Q: The target is E2 family protein E, a bacterial protein, with this sequence: MSILERHFQDISKKHPNATLELQSGGTAVVSMPAVQLPKGWNRAEVGIKFVVPAGYPQAAPDCFWAEPALALEHGGTPQNTGQQATPGVPSEWLWFSWHPSTWKPNSDNLLTYLNVIRRRLGEAR

The starting binder is a nanobody, numbered sequentially along its chain: DVQLQESGGGLVQAGGSLRLSCAASGSISSLLMPGWWRQAPGKEREFVARIFSDGGTQLADSVKGRFTISIDSAENTLALQMNRLKPEDTAVYYCFANRGRDYWGQGTQVTVSS

Modelled complex:
């Protein structure tokens, strides 16, 4: 059992609908089909995906993608977004350039980065 | 590739029991988190139960105390024992596992009559 698979089991215990897909280049994609959103977004929940780098956990996940229709409630584009093609994420998904402020390979894990994502999405901006 | 095939679905009265089985083309013990999901009419597919690599299990809150998941290593099958069935358990039940990507069975219908 790889470190990635062990860490994904921990994410699955808290988020039973999460999925994991390995990519041919040694990265992996974690998918969360329904992340709850606060007021200020154009929807109550959103699907997200994030890429786990081949050097995980020494290398941190450092960006994520959201379903393409995600916008601020009045139609504005969220900050730190764009388009970034990557294997395992549909090309139309909204890319977020959003990094952990710190990363400790011996203690941080997939839940650490998911919490970084949830904090970002907790602010409609 | 992994092939998954469910069996054991059917029609049952409320309060009854069913046992679902899933056969795999490869060793089930080599699969990541083999488990069961279900999809009721008009709803999205939802998690039911899974087995972790350490032998621990997880069940959805809606089925805890009524369903049990297990692996039969001798038969190389994944089983879901469903007791005290309710009409809201009516769904197509899917065997699921991951080995580098998601694999799903074709599904087996479970119908619980009131």

Where do they meet?

A: The site spans the target's M1, a helix running through E5, R6, F8, Q9, S12 and K13, a loop including P16 and N17, and a strand from T19 to L22. Binder M33 and F52 rest on target F8 and Q9, and framework W37 and F47 on target N17 and P16. Binder R50, Q58 and G100 hydrogen-bond to the target backbone at P16, S12 and L22, respectively. Every structure and outcome here is computed, not measured. Each variant is compared with the parent, the best design so far.

Q: Binder T57 in CDR2 has no steady contact, while N98 and D102 in CDR3 graze target L20. Tighter or looser binding after T57I, N98Q and D102S?

A: Tighter, as predicted, and this becomes the parent. Q98 hydrogen-bonds to the backbone of target L20 and S102 to target E21, while I57 stays uninvolved. Binder L32 and Q58 also pick up target Q9 and P16. Glutamine's extra reach and the removal of an acid near E21 may both help, though neither is isolated.

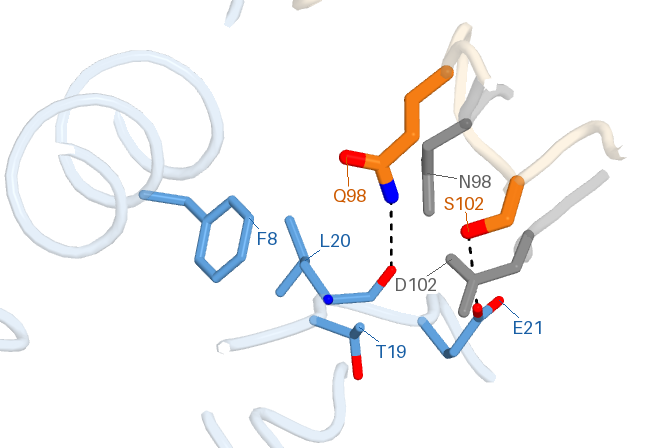
N98Q and D102S near target F8, T19, L20 and E21, with old side chains gray, new ones orange and target residues blue. Each close-up shows one of several predicted models, with close polar atoms joined by dashes; a bond that most other predictions lack is treated as absent in the text.

Q: Binder G100 brushes target E5 and L22, and S102 bonds to target E21. Do G100L and S102R impair binding?

A: Yes, predicted binding is impaired. L100 lies against target L22 and R102 forms a salt bridge with target E21, but binder W37 loses target T19. The larger side chains may displace the binder, offsetting the new contacts.

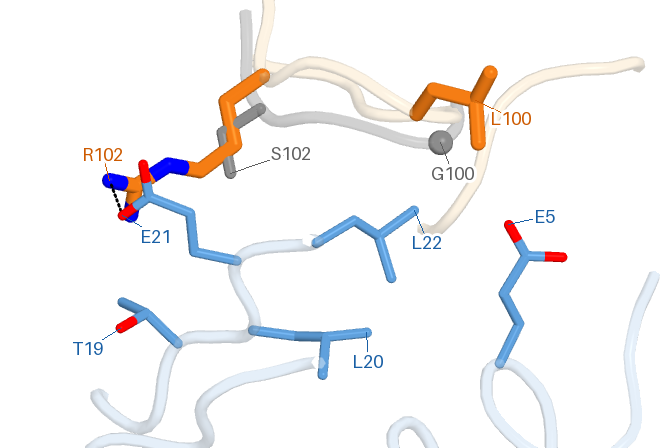
S102R and G100L beside target E5 and T19 through L22.

Q: In CDR2, R50 bonds to the target's P16 backbone and F52 covers target Q9 and K13. Are R50I and F52W, together with G100A, likely to hurt the interaction?

A: Yes, they likely hurt it badly, and no reliable binding arrangement emerges. Isoleucine cannot supply arginine's hydrogen bond, and tryptophan may fit poorly against the helix, but the blame cannot be divided.

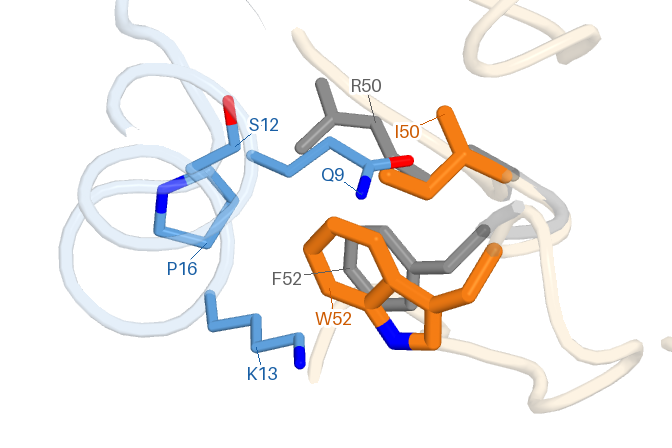
F52W and R50I overlaid on the parent's pose, with target Q9, S12, K13 and P16.

Q: Binder S53 in CDR2 touches target M1 and bonds to target Q9 through both backbone and side chain, while G100 makes only glancing contact. Up, down or flat after S53L and G100W?

A: Sharply down in the prediction. L53 meets target M1 and E5 but keeps only the backbone bond to Q9, and W100 merely skims target L22 and Q23. Binder L32 loses target M1 and Q9, and binder M33 loses target S12. Added bulk may lift CDR1 off the helix.

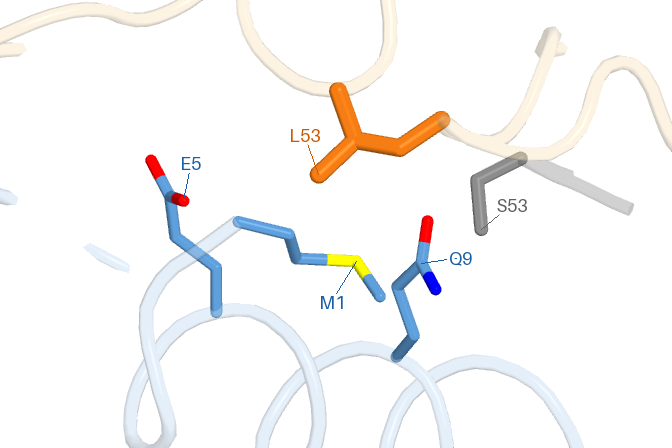
S53L with target M1, E5 and Q9.

Q: With binder F52 on target Q9 and K13, and S102 bonded to target E21, should I prioritize F52I with S102G?

A: No, predicted binding falls steeply, and the binder has no dependable placement. Losing the flat ring on the helix, the hydroxyl at the strand, or both could explain it.

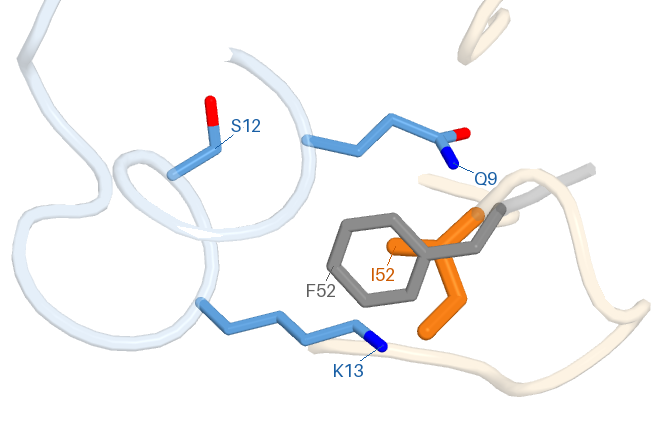
F52I superimposed on the parent's pose, near target Q9, S12 and K13.

Q: Binder L32 in CDR1 contacts target M1, E5 and Q9, and G56 in CDR2 has no steady partner. Evaluate L32F with G56E: better binder, worse or equivalent?

A: A better binder by prediction, and the new parent. F32 keeps those neighbors and E56 forms a salt bridge with target K13, although binder Q58 loses a bond to the K13 backbone. The charge pairing plausibly helps, and the ring may fill its space more fully.

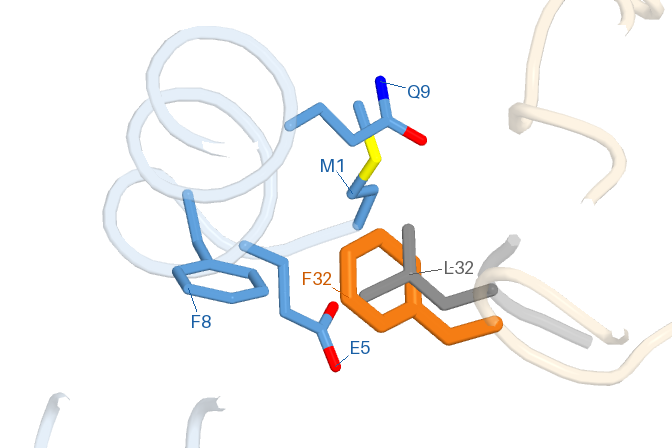
L32F among target M1, E5, F8 and Q9.

Q: Binder M33 rests on target F8 and Q9, R50 holds the target's P16 backbone, and G100 lightly meets target E5 and L22. Tighter or looser after M33T, R50F and G100A?

A: Much looser, the prediction says, with no trustworthy pose. Threonine may be too short to reach F8, and phenylalanine has no side-chain donor for P16.

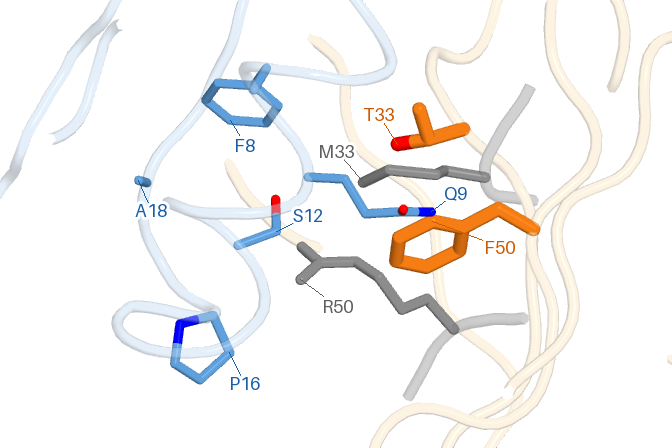
M33T and R50F with target F8, Q9, S12, P16 and A18.

Q: Binder L31 and P34 in CDR1 and R99 in CDR3 have no steady target contact. Do L31M, P34V and R99K impair binding?

A: No, they improve predicted binding, and all are carried forward. The new residues make no steady contact either, but others shift. Binder F32 trades target Q9 for F8, and binder D54 gains target M1 and a hydrogen bond to Q9. Binder M33 lets go of target Q9, and F52 of target K13. The loops may settle differently, though the contacts alone don't explain the gain.

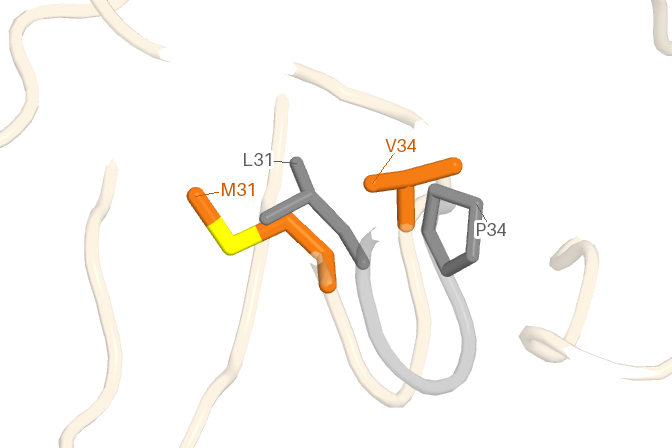
L31M and P34V, with no target residue close enough to draw.

Q: Binder F52 now rests on target Q9, and Q58 hydrogen-bonds to target S12. Are F52L and Q58Y likely to hurt?

A: Yes, severely, by prediction; the complex has no convincing arrangement. Leucine lacks the aromatic face, and tyrosine may be too large for glutamine's place near S12.

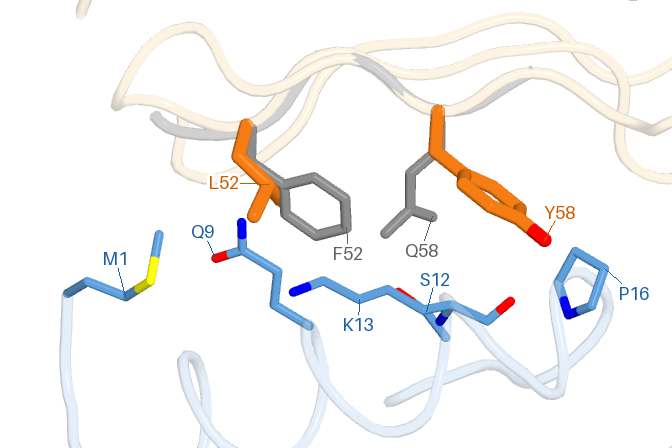
Q58Y and F52L laid over the parent's pose, with target M1, Q9, S12, K13 and P16.

Q: Binder F32 sits against target M1, E5 and F8, with R50 at target P16 and F52 at target Q9. Up, down or flat after F32H, R50K and F52I?

A: Far down, as computed, and the binder's position is uncertain. Histidine is more polar than phenylalanine, isoleucine has no ring, and lysine keeps arginine's charge without its reach or bonding geometry. Any of these could matter.

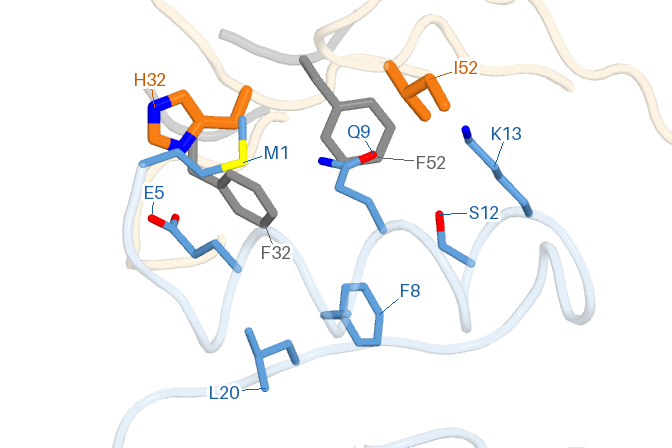
F32H and F52I amid target M1, E5, F8, Q9, S12, K13 and L20.

Q: Binder F32 and M33 both touch target F8, and S102 bonds to target E21. Should I prioritize F32L, M33N and S102P?

A: No, expected binding drops greatly, with no credible pose. Earlier parents tolerate L32, so suspicion falls more on the polar asparagine facing F8, or on proline, which removes the hydroxyl and constrains the backbone.

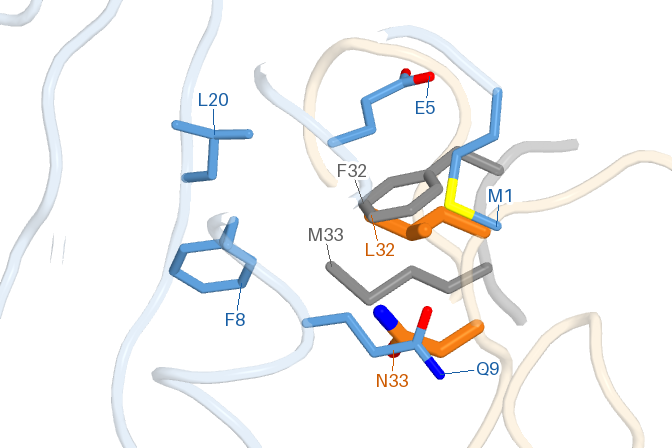
F32L and M33N near target M1, E5, F8, Q9 and L20.

Q: Binder D54 in CDR2 touches target M1, forms a salt bridge with R6 and bonds to Q9, while binder Q58 bonds to target S12. How do you rate D54M with Q58L?

A: A far worse binder in the model, with no reliable placement. Both edits put hydrophobic side chains opposite polar helix residues, probably leaving those partners unsatisfied.

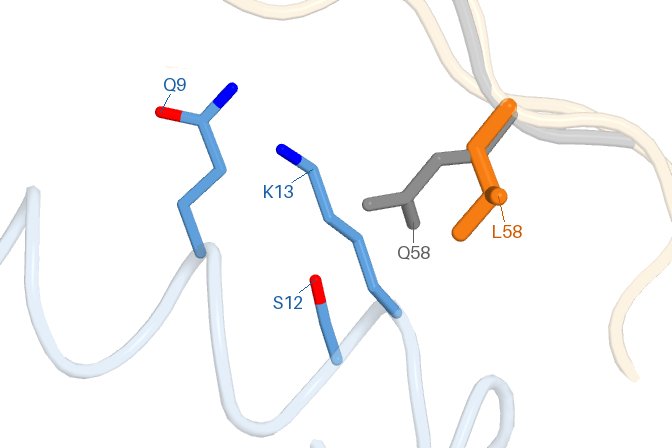
Q58L beside target Q9, S12 and K13.

Q: Binder F32 and F52 lie on the target helix, and G100 makes a backbone-to-backbone hydrogen bond with target L22. Tighter or looser after F32L, F52I and G100E?

A: Predicted to be much looser, and the pose is unresolved. Both rings are gone, and glutamate may disturb the backbone pairing or repel nearby target acids.

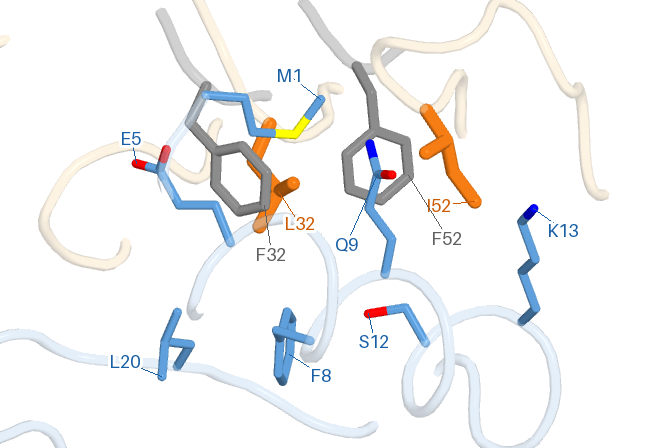
F32L and F52I with target M1, E5, F8, Q9, S12, K13 and L20.

Q: Binder M33 contacts target F8, and D54 engages target M1, R6 and Q9. Do M33L and D54Q impair binding?

A: Yes, modelled binding is impaired. L33 has no steady contact, and Q54 only grazes target M1. These modest-looking swaps suggest that methionine's reach, aspartate's charge, or both are useful.

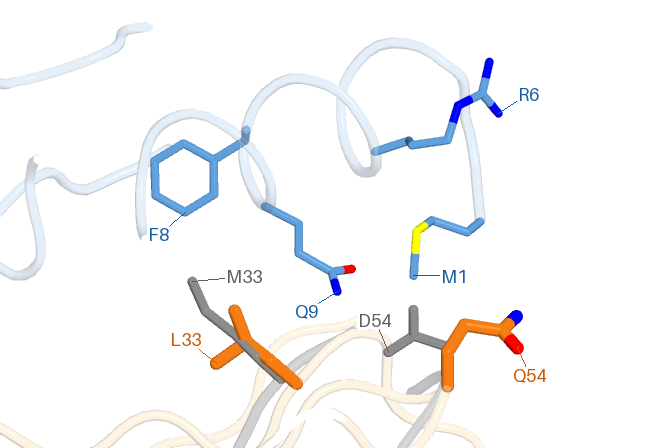
D54Q and M33L near target M1, R6, F8 and Q9.

Q: Binder E56 lies against target Q9, hydrogen-bonds to it and pairs with target K13. Binder Q98 bonds to the target's L20 backbone. Are E56Y and Q98V likely to hurt?

A: Yes, they likely do. Y56 still leans on target Q9 and K13 but without the polar bonds, and V98 hardly reaches target L20. Binder Q58 gains a bond to the target's S12 backbone, apparently too little to compensate.

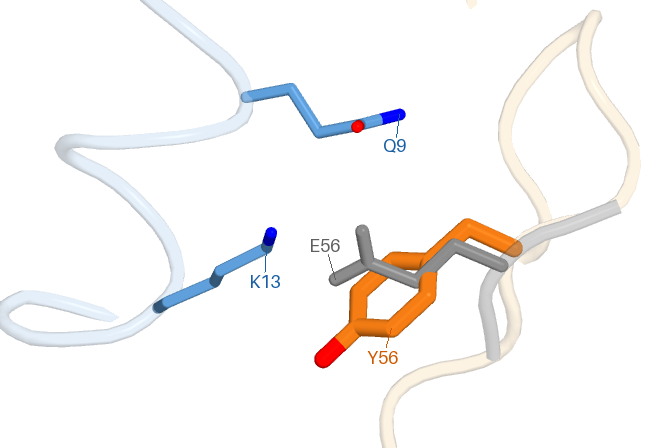
E56Y against target Q9 and K13.

Q: Binder F32 contacts target M1, E5 and F8, R50 bonds to target P16, and S102 to target E21. Up, down or flat after F32V, R50N and S102T?

A: Steeply down in the prediction, with no well-defined complex. Threonine keeps a hydroxyl, so the shortened side chains at 32 and 50 seem likelier causes, though nothing separates them.

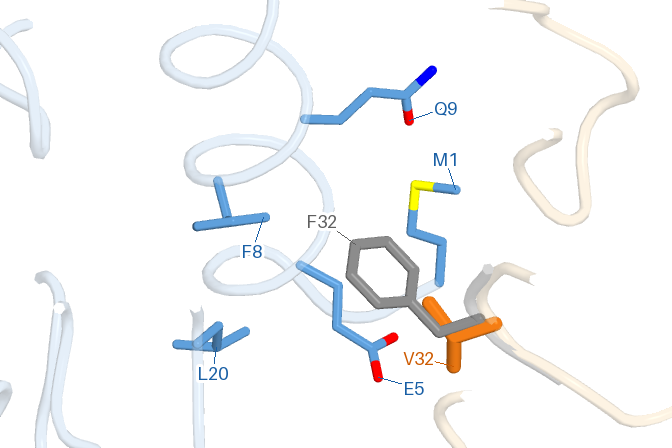
F32V placed on the parent's pose, with target M1, E5, F8, Q9 and L20.

Q: Which design comes out best?

A: The one carrying L31M, L32F, P34V, G56E, T57I, N98Q, R99K and D102S. It is predicted to bind far better than the start, with a confidently modelled interface. Its sequence is: DVQLQESGGGLVQAGGSLRLSCAASGSISSMFMVGWWRQAPGKEREFVARIFSDGEIQLADSVKGRFTISIDSAENTLALQMNRLKPEDTAVYYCFAQKGRSYWGQGTQVTVSS

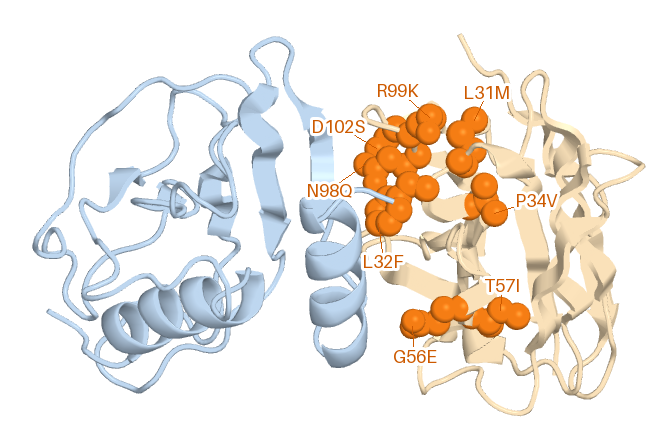
The final complex, target pale blue and binder pale orange, with side chains that differ from the start as orange spheres.

Q: What does this target want from a binder?

A: On the helix, the predictions favor hydrophobic cover with polar partners beside it: binder F32 and M33 against target F8, and aromatic F52 over target Q9. Acidic binder D54 and E56 match target R6 and K13, and Q58 bonds to target S12. At the target loop, they favor keeping binder R50 for the P16 backbone, with W37 and F47 packed alongside. At the strand, they favor binder Q98, G100 and S102, hydrogen-bonded to target L20, L22 and E21, respectively.

They disfavor bulk at binder 53 or 100, shorter side chains at 33, replacing R50 or F52, and trading polar bonds for hydrophobic contact. Because the edits always come in groups, each single-position preference remains an inference.